# Mutating a helical minibinder against a Mucilaginibacter DUF551 protein

A phenylalanine on one of the target's helices was the landmark of this site, with side chains from two binder helices gathered around its ring. The target was a DUF551 domain-containing protein from Mucilaginibacter. All structures and effects on binding described here were computed, not measured.

Target sequence: MNWISIKDKLPAEHEPVLVLMTTEEDDHIKFNNMQVAYHAGNQWIGKDTGLREVSHWLPLPPAPKAPKDKHFEAVKFASDTVMSHYVPADTHAQSFSFEITVEGKQHTAYYEKDADGYWDFTKYTQ

Starting binder, 81 residues: SSYSLEELFDRAEEAIEAGNSEELIEIIASITGSLLLEGYDYELMYQFASSMVNAIKNGKSAEALKKILSEYRKKFGLKSN

Modelled complex:
Amino acid sequence: MNWISIKDKLPAEHEPVLVLMTTEEDDHIKFNNMQVAYHAGNQWIGKDTGLREVSHWLPLPPAPKAPKDKHFEAVKFASDTVMSHYVPADTHAQSFSFEITVEGKQHTAYYEKDADGYWDFTKYTQ
Amino acid sequence: SSYSLEELFDRAEEAIEAGNSEELIEIIASITGSLLLEGYDYELMYQFASSMVNAIKNGKSAEALKKILSEYRKKFGLKSN
Repeated sequence: MNWISIKDKLPAEHEPVLVLMTTEEDDHIKFNNMQVAYHAGNQWIGKDTGLREVSHWLPLPPAPKAPKDKHFEAVKFASDTVMSHYVPADTHAQSFSFEITVEGKQHTAYYEKDADGYWDFTKYTQ
Repeated sequence: SSYSLEELFDRAEEAIEAGNSEELIEIIASITGSLLLEGYDYELMYQFASSMVNAIKNGKSAEALKKILSEYRKKFGLKSN
């Protein structure tokens, strides 16, 4: 998973990120324990009041641009959103791949670990 | 032959009911790819995918997963059966 623990690293001040907040109760519904927020002055500041205890954060990927290849951007985005499911348990692994389907066509997405230990999309094949 | 967004959501519900987490993850990827190509709100798409993948990883119930799908059908303006 590419979720980053606040115990390991904090984002740059004022940088909007997706935060995961600790929920105290209900196992049924967790989708409202995430929102966009930023960290500044040793606190988390979100759109809504009463941010609960933040445990993890995830960088927002850049907004899609008018791309030279919309299909490439869709494959990369789709891959990035699910890649945490496929990250190897072996912490020494330096690469992995998995299959996804976009526009009814199967692709293999490839990831490599960078110098900081984060996984980056490198390419896809068909 | 590609599925519409509404069909992909229907297939995601079927995968949840079948307990097939691997198929569900694949369908989520297909949904997010299609959403981007159709020009939906980027932050909403990212919140959807993160919510589903995190819920699957944490072993949430089929009912919880279906509720996430139902809420995002509404947010994306999709009809449900």

That phenylalanine was target Phe77. In the starting model, binder helix 2 ran along the target from Lys70 to Tyr86 and reached the strand carrying Ile100 and Thr101. Helix 3 also met Phe77, while helix 4 lay near target Phe31. Each variant was built on and compared with the parent, meaning the best design up to that point.

## p.Ala29Thr and p.Leu36Val

Together, p.Ala29Thr and p.Leu36Val sent computed binding sharply down. In the parent's helix 2, Ala29 sat against target Val82 and Ile100, and Leu36 covered target Pro64, Glu73, Ala74 and Phe77. The variant could not be placed reliably. Threonine may have crowded a tight spot, or valine may have fallen short of Phe77, but the pairing left the cause open.

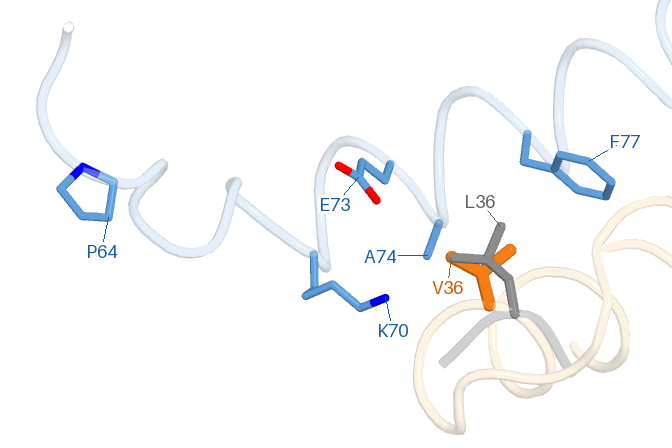
The p.Leu36Val site, with the old side chain in gray, the new one in orange, and target residues including Pro64, Ala74 and Phe77 in blue. Here and below, any dashes link polar atoms that lie close in one sampled model; the description keeps to bonds found in a majority of the models.

## p.Ser50Thr

The helix 3 mutation p.Ser50Thr was predicted to be neutral and was not kept. Serine only grazed target Leu18, Met34 and Leu58, whereas threonine, with its extra methyl group, settled against Leu18. That gain may have been offset as binder Tyr46 lost target Thr81 and binder Asn54 lost target Met34.

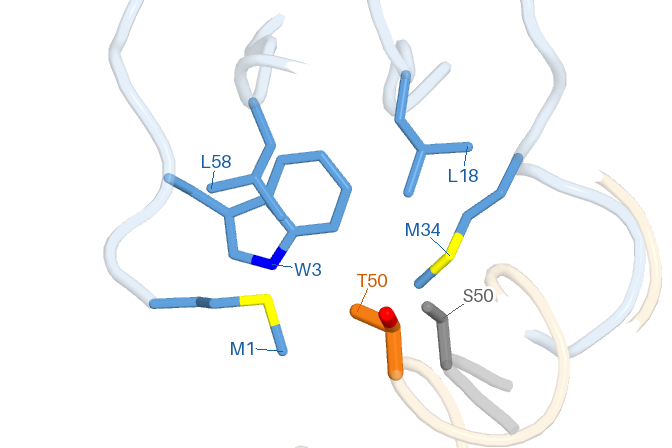
The p.Ser50Thr site near target Leu18, Met34 and Leu58.

## p.Glu71Gly

With p.Glu71Gly, computed binding went down. The helix 4 glutamate had rested on target Phe31, and glycine made no lasting contact. Binder Thr32 also traded its hydrogen bond to target Thr81 for packing against Ala78 and Thr81. Either loss could have mattered, as could glycine's tendency to loosen helices.

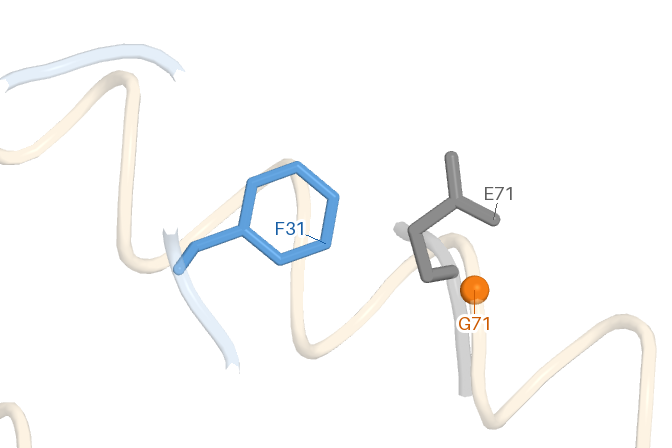
The p.Glu71Gly site beside target Phe31.

## p.Glu22Asp

Shortening a helix 2 side chain through p.Glu22Asp left computed binding about level, so the parent stayed. Glutamate both leaned on target His85 and hydrogen-bonded to it. Aspartate kept only the bond, suggesting that the packing added little.

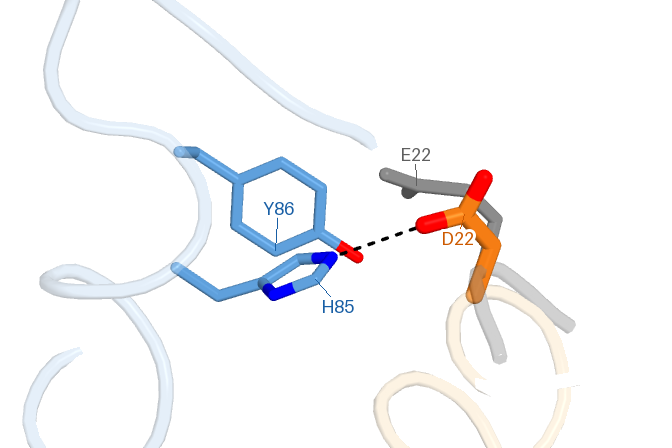
The p.Glu22Asp site with target His85 and Tyr86.

## p.Glu26Asp and p.Glu71Leu

Combining p.Glu26Asp with p.Glu71Leu was predicted to impair binding. On helix 2, Glu26 had only brushed target Tyr86, while aspartate met Ile100 and hydrogen-bonded to the backbone and side chain of Thr101. Binder position 71 switched from target Phe31 to Asn32. Elsewhere, binder Asp41 gained a salt bridge to target Lys47, but packing on target His85 and Leu58 was reduced. The new polar contacts apparently did not repay the losses, though neither mutation could be blamed alone.

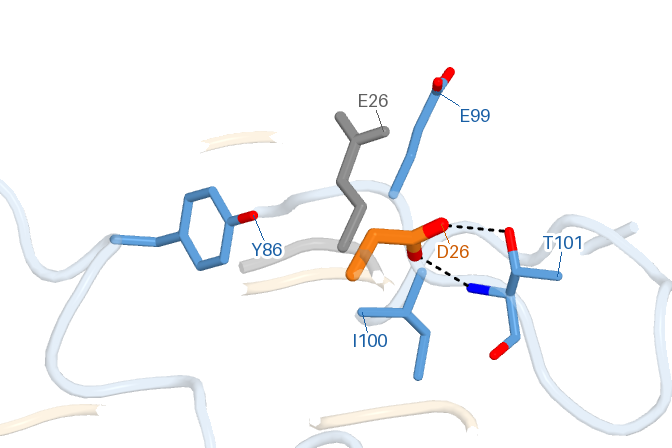
The p.Glu26Asp site among target Tyr86, Ile100 and Thr101.

## p.Leu37Lys and p.Glu43Phe

The pair p.Leu37Lys and p.Glu43Phe was predicted to be strongly deleterious. Leu37 on helix 2 had nestled among target Lys70, Ala74 and Glu103, and Glu43 on helix 3 had touched target Val36. No trustworthy complex emerged. A positive charge beside Lys70 was one plausible problem, and the bulk of the new phenylalanine another.

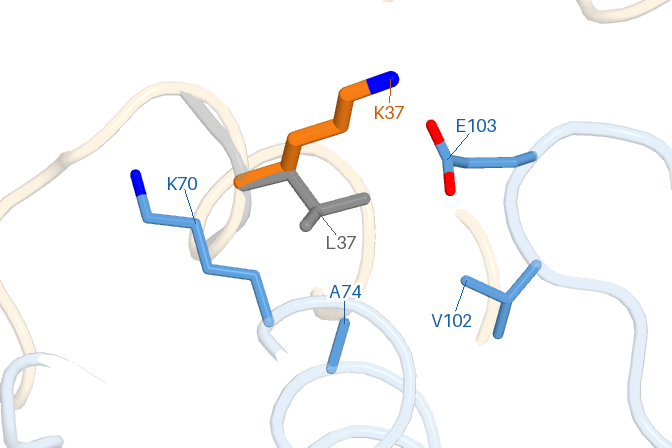
The p.Leu37Lys mutation overlaid on the parent's pose, with target Lys70, Ala74 and Glu103.

## p.Lys57Met

Computed binding went down with p.Lys57Met. The helix 3 lysine had no stable partner on the target, whereas methionine reached Ser84 and His85. However, binder Thr32 again exchanged its hydrogen bond to target Thr81 for packing. A new contact at the edge may have come at the expense of a more valuable central one.

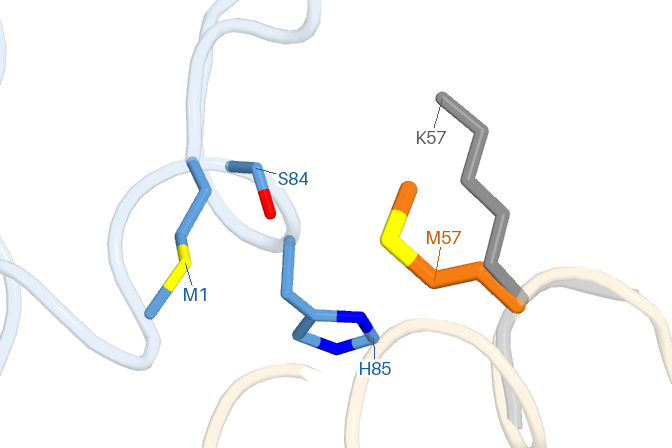
The p.Lys57Met site near target Ser84 and His85.

## p.Ile25Leu and p.Ser30Asn

Introducing p.Ile25Leu and p.Ser30Asn into helix 2 was predicted to impair binding severely. Binder Ile25 had fitted against target Val82, His85 and Tyr86, and Ser30 had hydrogen-bonded to the backbone of target Thr101. The variant's placement was too uncertain to read. Both swaps looked mild, but different branching or a longer polar side chain could have spoiled a close fit.

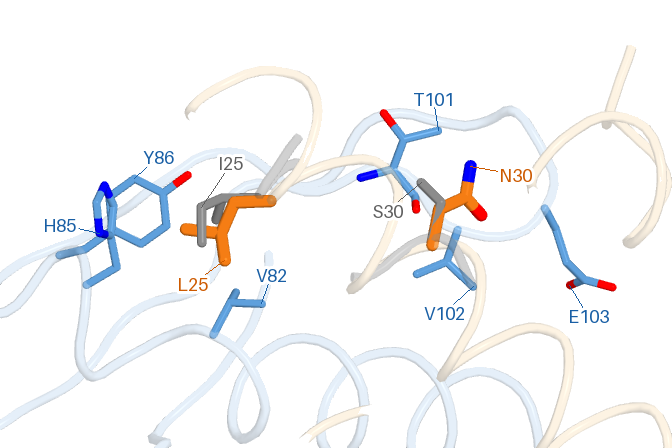
The p.Ile25Leu and p.Ser30Asn sites with target Val82, His85, Tyr86 and Thr101.

## p.Thr32Lys and p.Tyr46Arg

With p.Thr32Lys and p.Tyr46Arg, computed binding fell steeply. Binder Thr32 had touched target Phe77 and hydrogen-bonded to Thr81, while binder Tyr46 had spread over target Leu18, Leu58, Leu60, Pro61, Phe77 and Thr81. No dependable pose remained. Long, charged side chains were probably costly to bury on this largely nonpolar surface, although their separate effects were unknown.

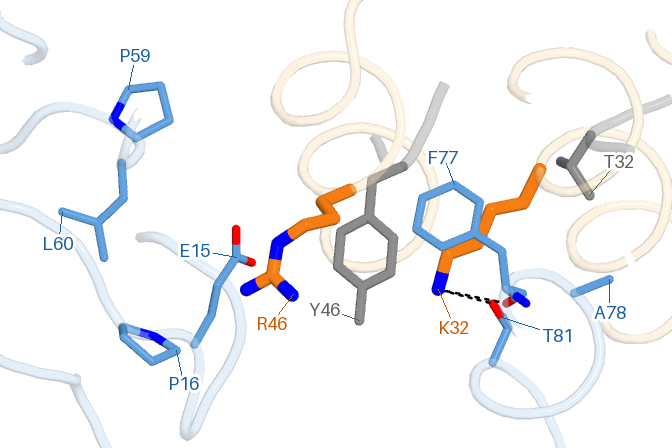
The p.Thr32Lys and p.Tyr46Arg sites with target Leu60, Phe77 and Thr81.

## p.Tyr46Phe

Removing a hydroxyl from helix 3 with p.Tyr46Phe was predicted to be deleterious. The ring still lay on target Leu18, Leu60 and Pro61 but no longer reached Leu58, Phe77 or Thr81. A salt bridge between binder Asp41 and target Lys47 appeared without rescuing the variant. Tyrosine had shown no hydrogen bond to the target, so its advantage may have been reach or ring position.

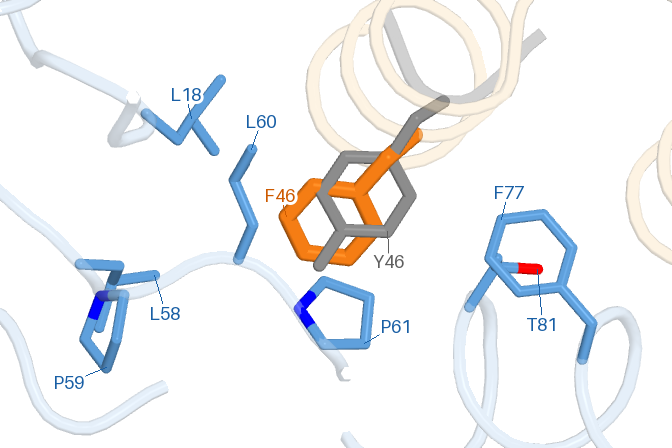
The p.Tyr46Phe site among target Leu18, Leu58, Leu60, Pro61, Phe77 and Thr81.

## p.Tyr42Lys

The helix 3 mutation p.Tyr42Lys was predicted to improve binding, and this variant became the parent. Tyrosine had lain on target Pro61, Ala63 and Pro64. Lysine instead met Phe77, a reasonable partner because an aromatic ring can accommodate both its hydrocarbon stem and its positive charge.

The binder also shifted. Its Ala29 gained target Ala78 and its Thr32 added packing against Thr81, while its Leu36 left Pro64 and its Tyr46 left Leu18 and Leu58. The benefit may therefore have come from reseating on the target helix as much as from lysine itself.

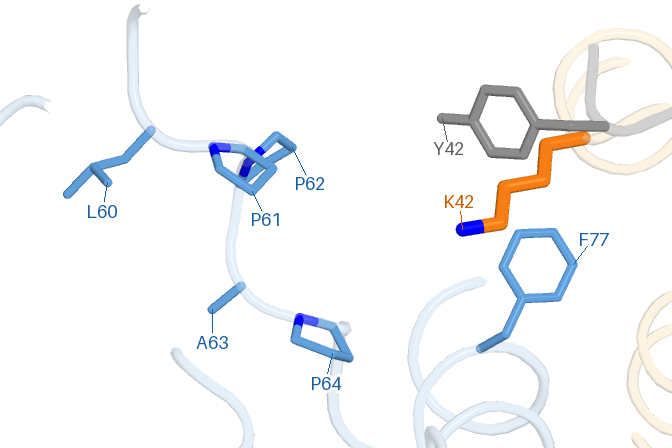
The p.Tyr42Lys site with target Pro61, Ala63, Pro64 and Phe77.

## p.Ser21Asp

On the Lys42 parent, p.Ser21Asp was predicted to be neutral and was not retained. Neither residue at this helix 2 position engaged the target steadily, so the added charge probably faced solvent.

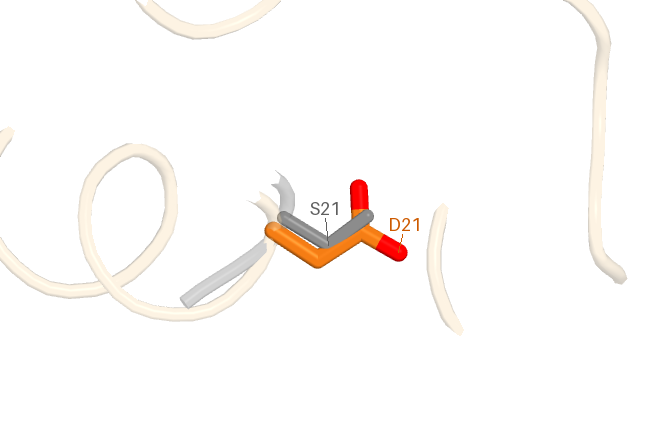
The p.Ser21Asp site, with no target residue close enough to draw.

## p.Glu22Asp and p.Met45Phe

Pairing p.Glu22Asp with p.Met45Phe drove computed binding far down. Binder Glu22 had bonded to target His85, and Met45 on helix 3 had pressed against target Phe77. The variant found no convincing position. Because p.Glu22Asp alone had been neutral, albeit on the earlier parent, suspicion fell on Phe45, whose rigid ring may not have fitted where flexible methionine did.

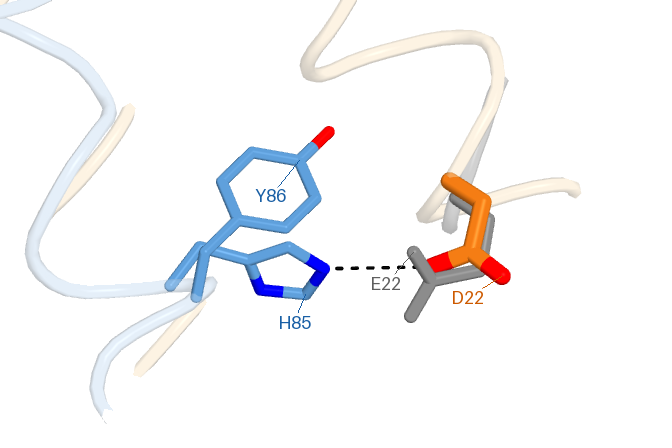
The p.Glu22Asp site in this variant, beside target His85 and Tyr86.

## p.Ser30Thr

Computed binding held steady with p.Ser30Thr, and the parent was unchanged. Threonine preserved the hydrogen bond to the backbone of target Thr101 and added packing on that residue. Binder Lys42 also formed a salt bridge with target Glu73. Either small hydroxyl side chain seemed adequate, and the extra contacts brought no clear advantage.

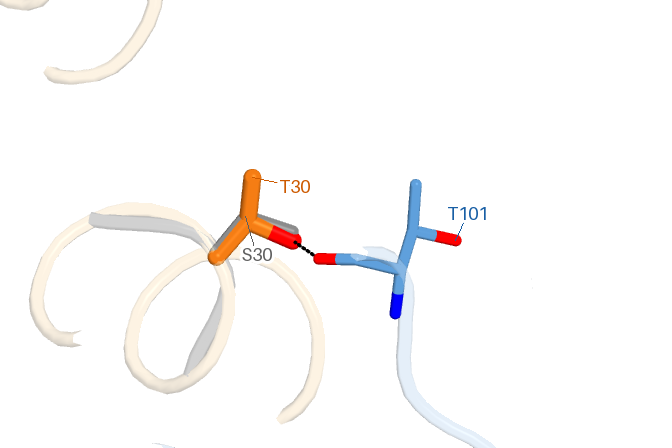
The p.Ser30Thr site next to target Thr101.

## p.Thr32Trp and p.Val53Tyr

The combination of p.Thr32Trp and p.Val53Tyr was predicted to be highly deleterious. Binder Thr32 had sat against target Phe77 and Thr81, and Val53 on helix 3 against target Val82. The complex could no longer be modelled with confidence. Either large ring might have held the helices apart, and tryptophan also removed the hydroxyl available to Thr81.

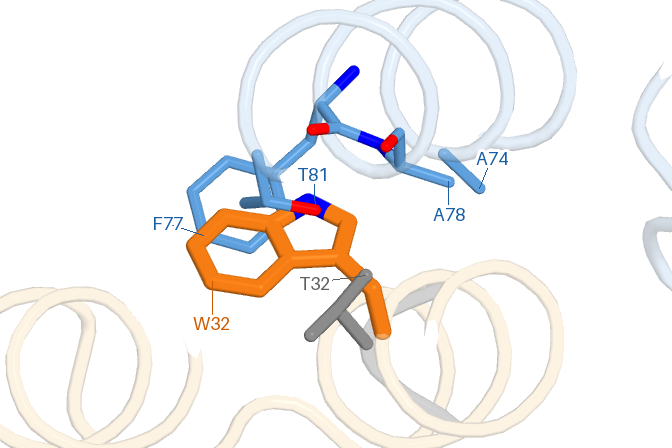
The p.Thr32Trp mutation overlaid on the parent's pose, with target Phe77, Ala78 and Thr81.

## p.Ala29Glu

On its own, p.Ala29Glu was predicted to impair binding greatly. The alanine methyl group had been tucked among target Ala78, Val82 and Ile100, and glutamate gave no reliable arrangement. This nonpolar recess probably offered neither room nor a partner for a charge. Limited room would also fit the earlier result with threonine here.

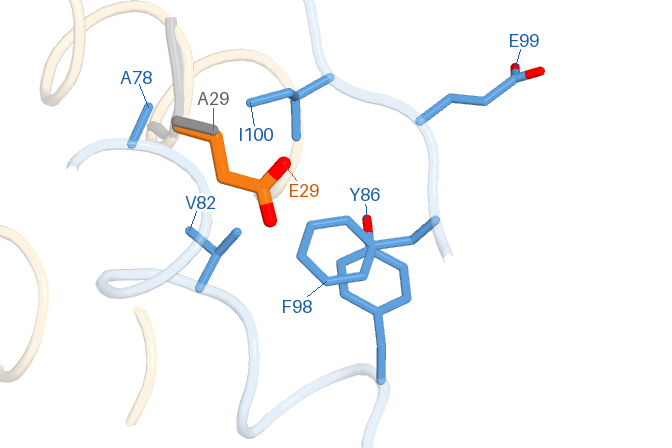
The p.Ala29Glu mutation overlaid on the parent's pose, amid target Ala78, Val82 and Ile100.

## p.Ser2Lys

Near the binder's N terminus, p.Ser2Lys made little difference to computed binding and was not carried forward. Both serine and lysine touched target Glu103. Despite the opposite charges, no salt bridge appeared, perhaps because both partners lay in mobile loops.

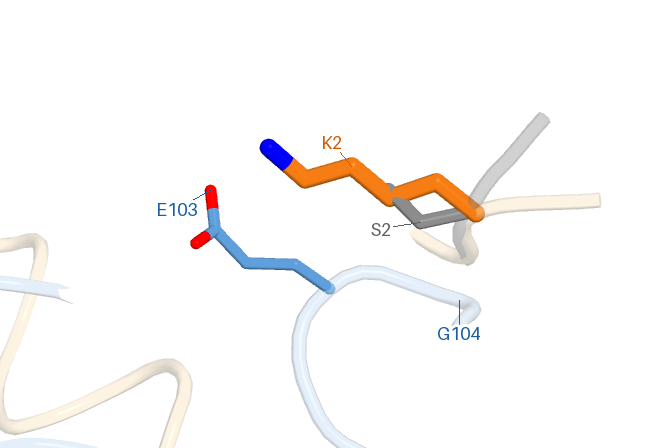
The p.Ser2Lys site near target Glu103 and Gly104.

## p.Ile25Val and p.Leu36Phe

With p.Ile25Val and p.Leu36Phe, computed binding went up, and both joined Lys42 in a new parent. Each helix 2 position kept its target partners: Val82, His85 and Tyr86 for Val25, and Glu73, Ala74 and Phe77 for Phe36. Binder Ala29 lost target Ala78, so the contacts alone did not explain the gain. Phenylalanine may have offered Phe77 a broader surface while valine preserved isoleucine's branching, but neither was tested separately.

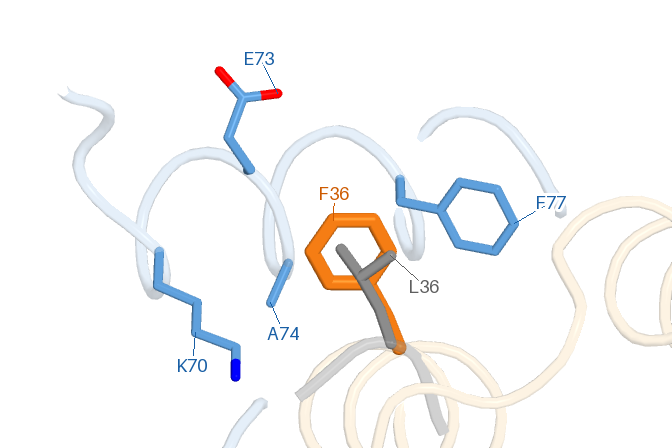
The p.Leu36Phe site with target Glu73, Ala74 and Phe77.

## p.Ser30Thr and p.Thr32Phe

Adding p.Ser30Thr and p.Thr32Phe was predicted to be strongly deleterious. Binder Thr30 kept the backbone bond to target Thr101. Phe32 still touched target Phe77 and Thr81 but could not hydrogen-bond, while binder Ile28 and Val53 lost target Val82 and binder Lys42 lost Phe77. Since p.Ser30Thr had been neutral on the previous parent, the likelier cause was Phe32 wedging the interface open.

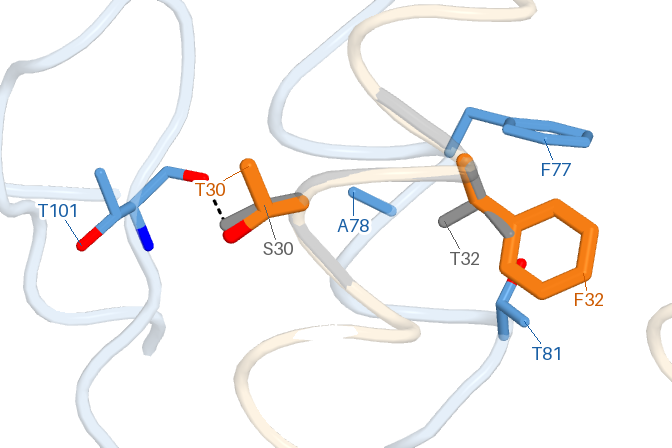
The p.Ser30Thr and p.Thr32Phe sites with target Phe77, Thr81 and Thr101.

## The resulting design

The best design carried p.Ile25Val, p.Leu36Phe and p.Tyr42Lys. Its computed binding was far better than that of the starting binder, and its interface was predicted with confidence.

Final sequence: SSYSLEELFDRAEEAIEAGNSEELVEIIASITGSLFLEGYDKELMYQFASSMVNAIKNGKSAEALKKILSEYRKKFGLKSN

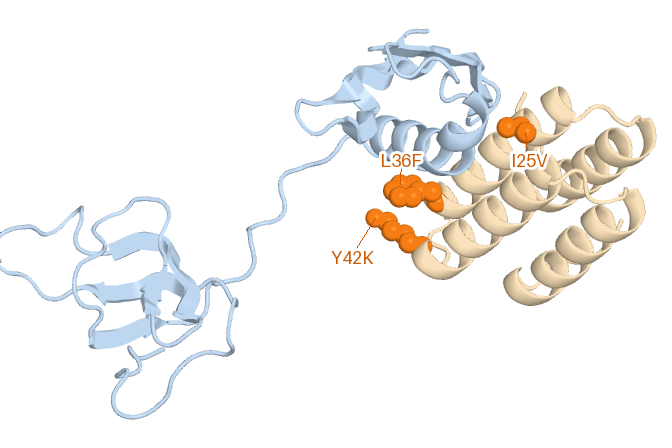
The whole final complex, with the target in pale blue, the binder in pale orange and the side chains changed from the start as orange spheres.

## What this target wanted from a binder

The predictions favored a close fit along the target helix bearing Phe77, Thr81 and Val82. Binder Phe36, Lys42 and Met45 surrounded Phe77 with an aromatic ring and long, flexible side chains. Binder Val25, Ile28 and Val53 supplied compact hydrophobic packing around Val82. In the middle, the models preferred small residues: alanine at binder position 29 and a hydrogen-bonding threonine at 32, with Ala49 also resting on target Thr81.

At the edges, an acidic residue at binder position 22 suited target His85, and serine or threonine at 30 suited the backbone of target Thr101. Binder Tyr46 and Glu71 were preferred to their replacements in the starting pose, although neither featured in the final interface.

The predictions argued most clearly against charge at binder position 29 and, from paired mutations, against bulk at 32 and probably a rigid ring at 45. They also gave little reason to chase peripheral contacts: every variant seen to lose the hydrogen bond between binder Thr32 and target Thr81 had poorer computed binding, whatever it gained elsewhere.